# Mutational analysis of a minibinder against a DUF2007 protein

The target is a DUF2007 domain-containing protein from Pseudomonadota, and the sequence used may represent one domain of it. Its binding site combines a helical surface with a neighboring region of strands and loops. The binder is a helical protein of 93 residues. All structures and outcomes here are computed, so every effect on binding is a prediction.

Target sequence: MKRIYSEPNPIFIYQIKELLEEKGIASIIKNEHLSGGVGELPPTEVWPELWVVDKDDIAPAKRVVDEFMLSIKANPQTWKCIGCGEEIEGQFNICWSCGQESTSK

Starting binder sequence: GRRRKELYRFLLEILIDNMDGIMEELRENFAGNEEGEEIEEVARRSKKTIEEFLKKLEGVDGGDEEALEFYRSFIRQMTRMYWKLKEKIEELQ

Initially, binder helix 1 lies along target N9, P10, I11, Y14 and E18, and helix 2 reaches target W96 and S97. Helix 3 spans both parts of the site, from target F12, Q15 and I72 to E89, F92 and W96. Each candidate carries binder mutations made in the running best and is compared with it, beginning with the starting design.

## I14M/F70I

I14M/F70I leaves predicted affinity essentially unchanged. In helix 1, methionine keeps the isoleucine's contacts with target P10 and I11 and also reaches Y14. In helix 3, position 70 gives up target I94 and only grazes F92. The gain and loss may offset each other, and neither mutation is kept.

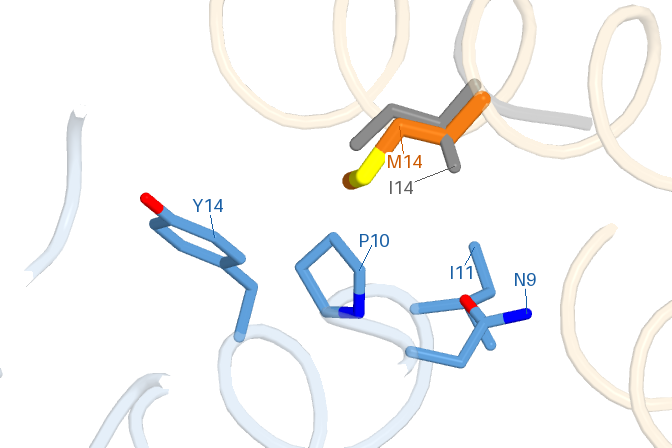
I14M near target P10, I11 and Y14, with the old side chain in gray, the new one in orange and target residues in blue. These views use one predicted model apiece and draw its polar contacts as dashes; some don't hold up in repeat predictions, and the text doesn't count them.

## T79Y

T79Y is far inferior by the score. Binder T79, in helix 3, fits against target I11, F12 and I72 while hydrogen-bonding to Q15. The variant cannot be placed reliably on the target, plausibly because a tyrosine ring is too large for the space threonine fills.

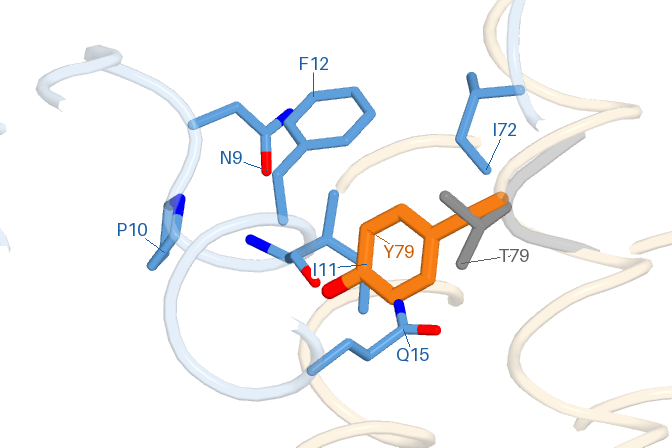
T79Y laid onto the earlier design's pose, near target I11, F12, Q15 and I72.

## T79W/Y82H

T79W/Y82H is expected to reduce affinity sharply. No dependable binding mode emerges. Tryptophan at 79 would pose the same crowding problem as tyrosine, although the replacement of binder Y82, which contacts target N9 and F12, may also contribute.

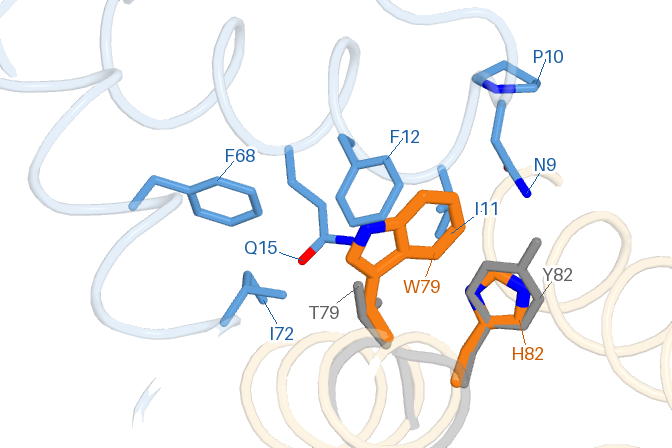
T79W/Y82H laid onto the earlier design's pose, near target N9, F12, Q15 and I72.

## F70Y/R76L

With F70Y/R76L, the score is about level. Tyrosine at 70 retains contact with target I94 and adds a hydrogen bond to E101. Leucine at 76 still rests against target F68 and F92 but cannot make the arginine's hydrogen bond to Q15. One polar contact replaces another, and the starting design remains the running best.

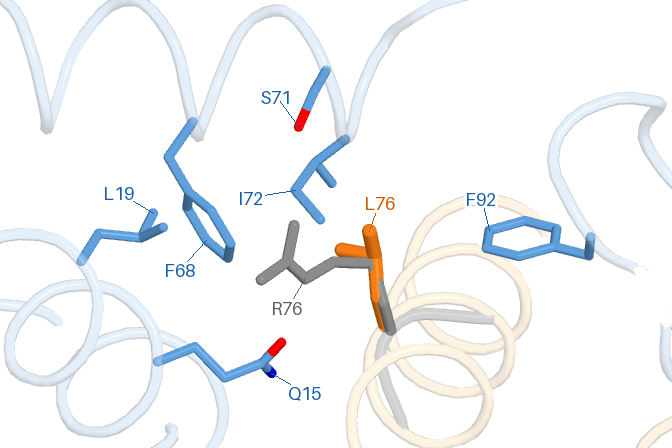
R76L near target Q15, F68 and F92.

## N18D

N18D has no appreciable effect on predicted affinity and is not retained. Aspartate resembles asparagine in shape and preserves the hydrogen bond from helix 1 to target N9, so the added charge appears to matter little.

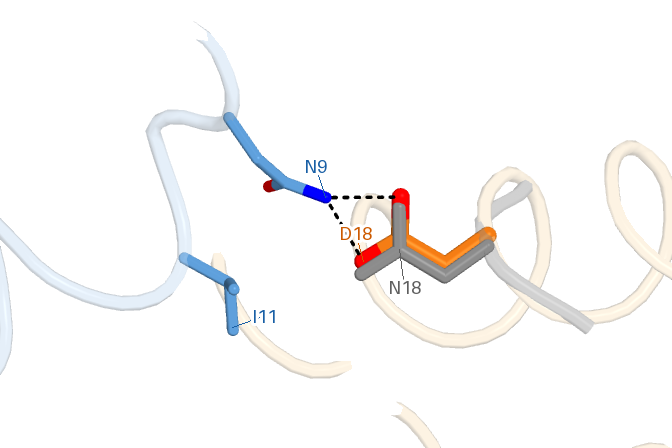
N18D near target N9 and I11.

## N18L/R45Y

N18L/R45Y is inferior by the score. Leucine at 18 trades the hydrogen bond to target N9 for packing against N9 and I11. In helix 2, tyrosine at 45 meets target I94 and G99 in place of the arginine's hydrogen bond to S97. Binder Q77 and M81 also lose contact with target F92 and W96, respectively. The new packing seems not to repay these losses.

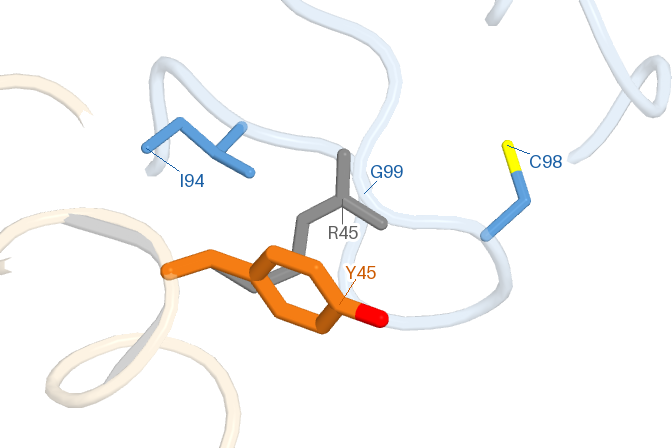
R45Y near target I94, C98 and G99, with the old binder laid onto the new pose.

## L15Y/M81I

A large reduction in affinity is expected from L15Y/M81I. Both positions keep their partners, target I11 for position 15 and W96 for position 81. Elsewhere, binder I14, T79 and Y82 lose contacts with target P10, I11 and N9, respectively. The bulky tyrosine may disturb the fit around target I11, but its effect cannot be separated from that of M81I.

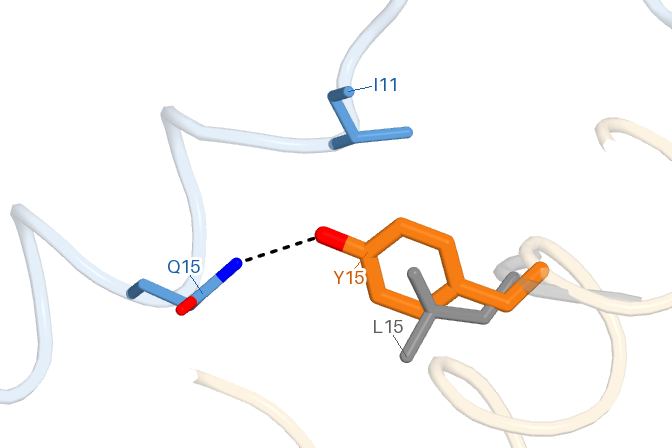
L15Y near target I11 and Q15.

## Q77S

Q77S is expected to enhance affinity and becomes the running best. The original glutamine in helix 3 lies against target F92 and W96 and hydrogen-bonds to the backbone of I94. Serine retains only F92 of these, but forms a hydrogen bond to target E89, while binder R80 gains contact with target S71. A short hydroxyl side chain suits the carboxylate and may let the helix settle more comfortably.

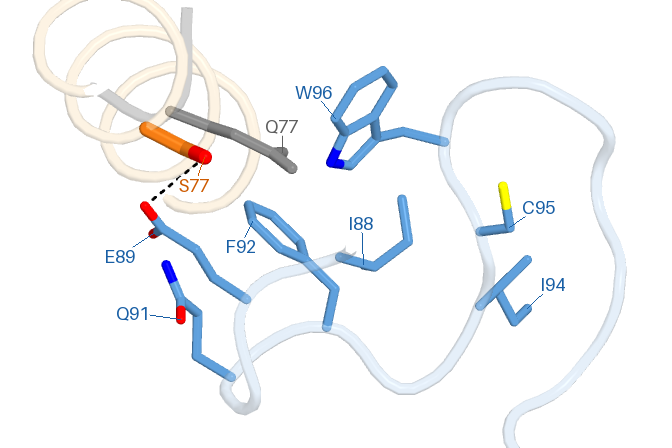
Q77S near target E89, F92, I94 and W96.

## R72H/S77Y

R72H/S77Y is expected to reduce affinity. Histidine at 72 loses the arginine's salt bridge to target E22 and only brushes E18. Tyrosine at 77 lies against target E89 and W96 and bonds to the backbone of E87, giving up the serine's hydrogen bond to E89. Either lost interaction with a glutamate could account for the decline.

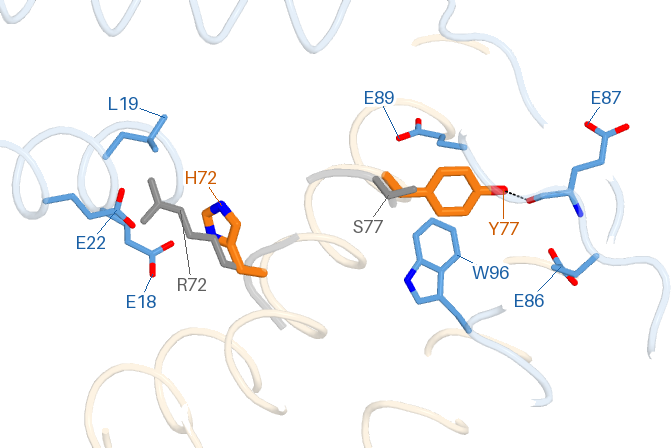
R72H/S77Y near target E18, E22, E87, E89 and W96.

## S73A/F74M

S73A/F74M scores about the same as the running best and is not carried forward. Alanine at 73 stays against target F92 without the serine's hydrogen bond to Q91. Position 74 shifts from target W96 to F92 on becoming methionine. This stretch of helix 3 appears to accept different nonpolar contacts.

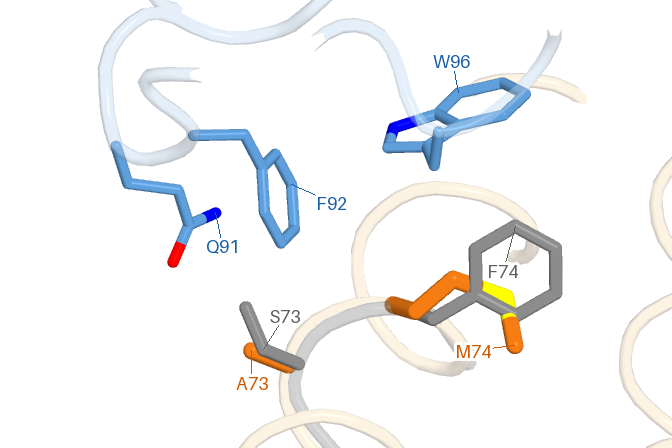
S73A/F74M near target Q91, F92 and W96.

## R80T/Y82P

By the score, R80T/Y82P is markedly inferior. Binder R80 forms a salt bridge with target E89, hydrogen-bonds to the backbone of S71 and lies along I72 and P76, whereas threonine reaches only I72. Proline at 82 loses the tyrosine's contacts with target N9 and F12 and, lacking a backbone NH, may also distort helix 3.

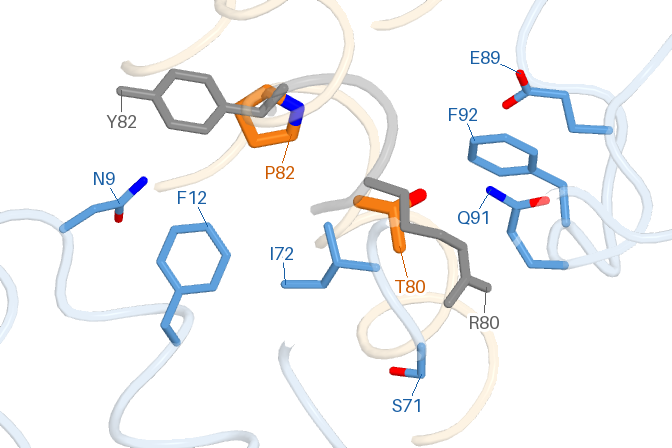
R80T/Y82P near target N9, F12, S71, I72 and E89.

## R72E/R80K

R72E/R80K is expected to reduce affinity greatly. The model finds no reliable placement for this binder. Glutamate at 72 would put a negative charge beside target E22, the former salt-bridge partner. Lysine at 80 keeps its positive charge but may not bridge target E89 and the S71 backbone as arginine's broad guanidinium group does.

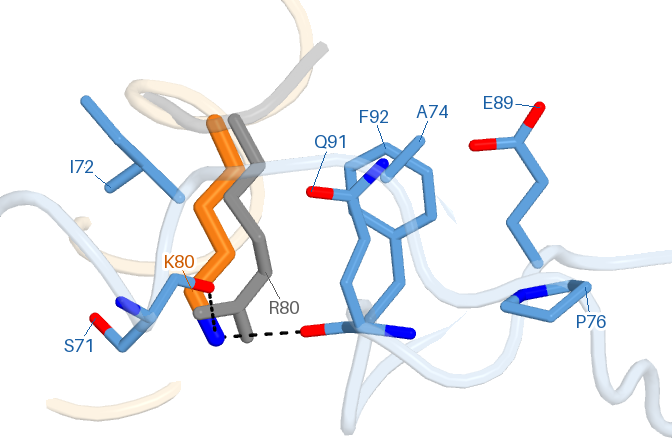
R80K near target S71, I72, P76 and E89.

## M81R/Y82F

M81R/Y82F is superior by the score and joins Q77S in the running best. Binder M81 has no persistent target contact in the Q77S design, whereas arginine forms a salt bridge with target E86 and a hydrogen bond to the backbone of E87. Phenylalanine at 82 loses the hydrogen bond to target N9 but packs against N9 and F12. The new charge pairing is a plausible source of the gain, although neither mutation is tested alone.

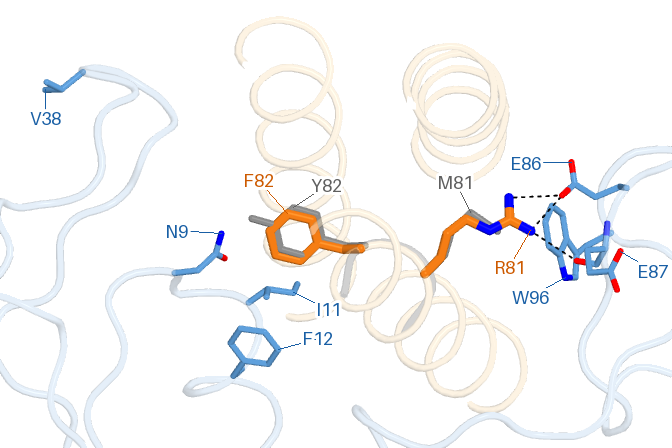
M81R/Y82F near target N9, F12, E86 and E87.

## R4N/M78I

Predicted affinity holds steady with R4N/M78I, and the pair is not kept. Binder R4, in helix 1, is by now only marginally in contact with target E18, and asparagine forms a hydrogen bond there. Isoleucine at 78 packs against target W96 as methionine does, suggesting that either hydrophobic side chain serves.

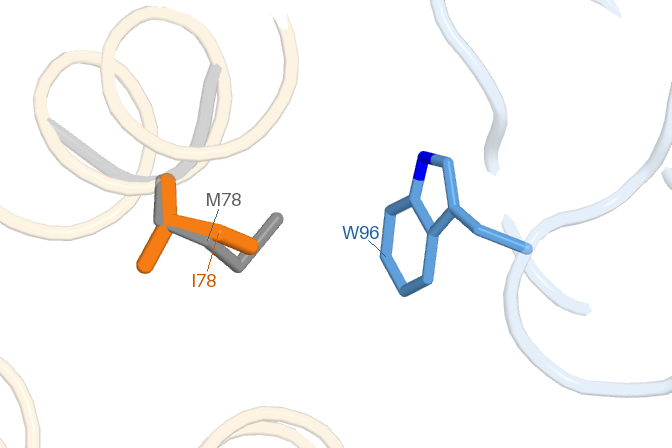
M78I near target W96.

## D17N

D17N makes little difference to the score, so the running best stands. This helix 1 position is peripheral: aspartate skims target S35, and asparagine skims V38. Removing the charge disturbs no substantial contact.

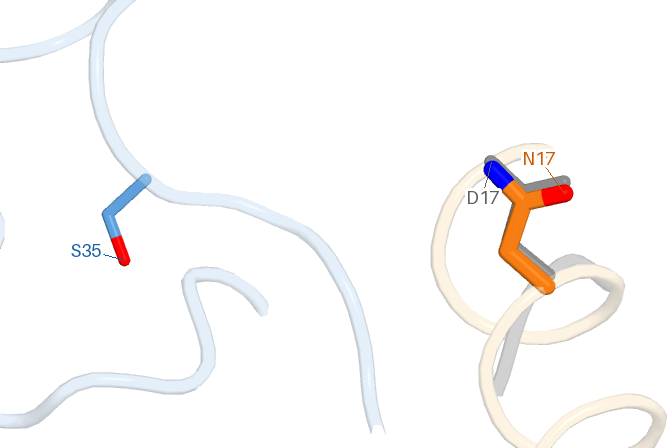
D17N near target S35.

## L15F/F70L

L15F/F70L is expected to reduce affinity. Phenylalanine at 15 still meets target I11, but binder L11 and T79 lose their contacts with that residue. Leucine at 70 keeps target F92 and no longer reaches W96. The losses around target I11 recall L15Y/M81I and suggest that a ring at 15 displaces its neighbors, although F70L may share responsibility.

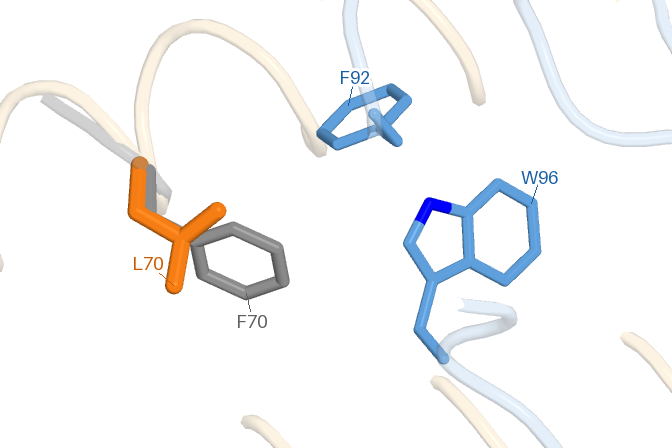
F70L near target F92 and W96.

## R80S

R80S is inferior by the score. Serine contacts target I72 and hydrogen-bonds to its backbone, but the salt bridge to E89 and the contacts with S71 and P76 disappear. This single mutation isolates the value of binder R80, which probably lies in its combination of reach, charge and hydrogen bonding.

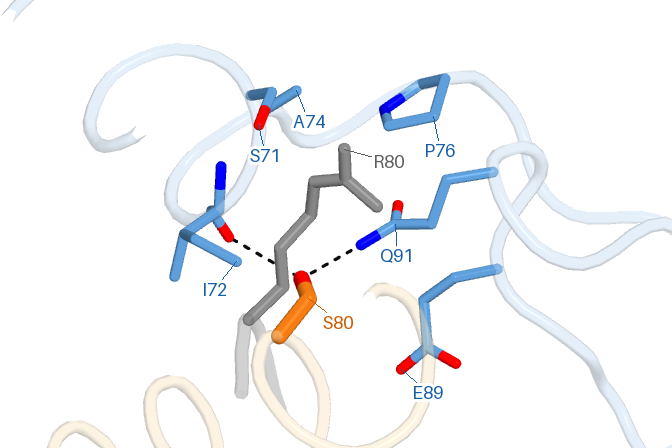
R80S near target S71, I72, P76 and E89.

## L15V

L15V is roughly neutral for predicted affinity and is not adopted. The shorter valine makes only slight contact with target I11, and binder F82 loses contact with target N9. Position 15 thus seems to tolerate a smaller aliphatic side chain.

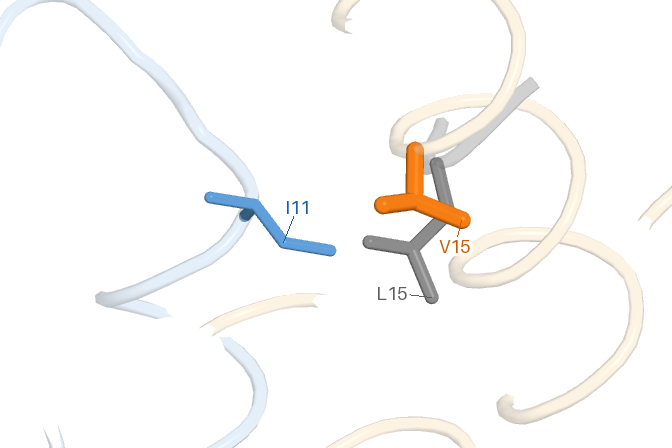
L15V near target I11.

## S77E/K84Q

Reduced affinity is expected for S77E/K84Q. Glutamate at 77 hydrogen-bonds to target W96 and the backbone of E89, but it loses F92 and brings its negative charge close to the E89 carboxylate. Position 84 has only glancing contacts near target N75 as either lysine or glutamine, making repulsion at 77 the likelier explanation.

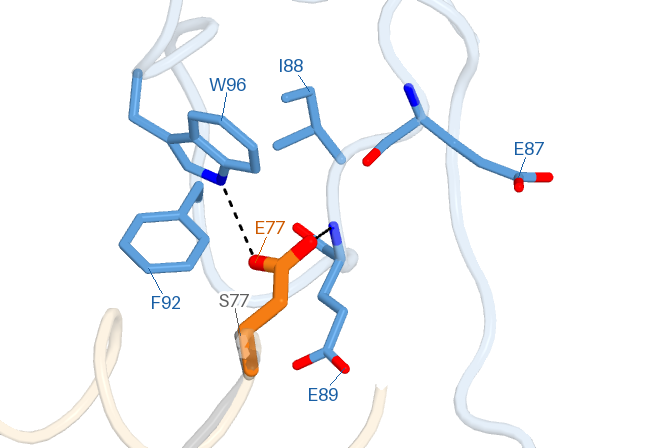
S77E near target E89, F92 and W96.

## Final design

The best design overall carries Q77S/M81R/Y82F, all in helix 3. It is far superior to the starting design by the score, and its interface is predicted with confidence.

Final binder sequence: GRRRKELYRFLLEILIDNMDGIMEELRENFAGNEEGEEIEEVARRSKKTIEEFLKKLEGVDGGDEEALEFYRSFIRSMTRRFWKLKEKIEELQ

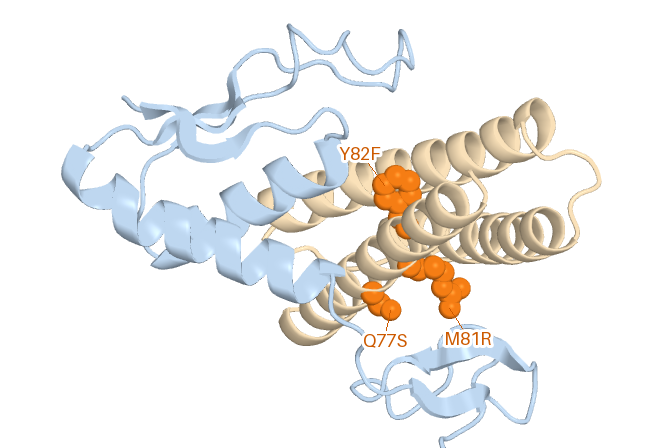
The whole final complex, with the target in pale blue, the binder in pale orange and side chains that differ from the start as orange spheres.

## What the predictions favor

The predictions favor a binder whose helix 3 combines close packing with complementary charge. Binder T79 supplies a compact side chain among target I11, F12 and I72 and a hydrogen bond to Q15, with aromatic F82 and W83 covering target F12. The target's glutamates are met by arginines or a small hydrogen-bond donor: binder R72 pairs with E22, R80 and S77 with E89, and R81 and R45 with E86. Single mutations support T79, S77 and R80 most directly.

Hydrophobic contacts flank this center. Binder L11, I14 and L15 surround target I11, while binder F53, F70, F74 and M78 pack against target W96. Several of these positions accept modest substitutions without predicted gain. Binder position 18 bonds to target N9 as either asparagine or aspartate.

The changes to avoid are large aromatic residues at binder position 79 and loss of the arginine at 80. On the less certain evidence of paired mutations, the predictions also disfavor rings at 15, tyrosine at 77, proline at 82, and acidic residues at 72 or 77, where they would face the target's own negative charges.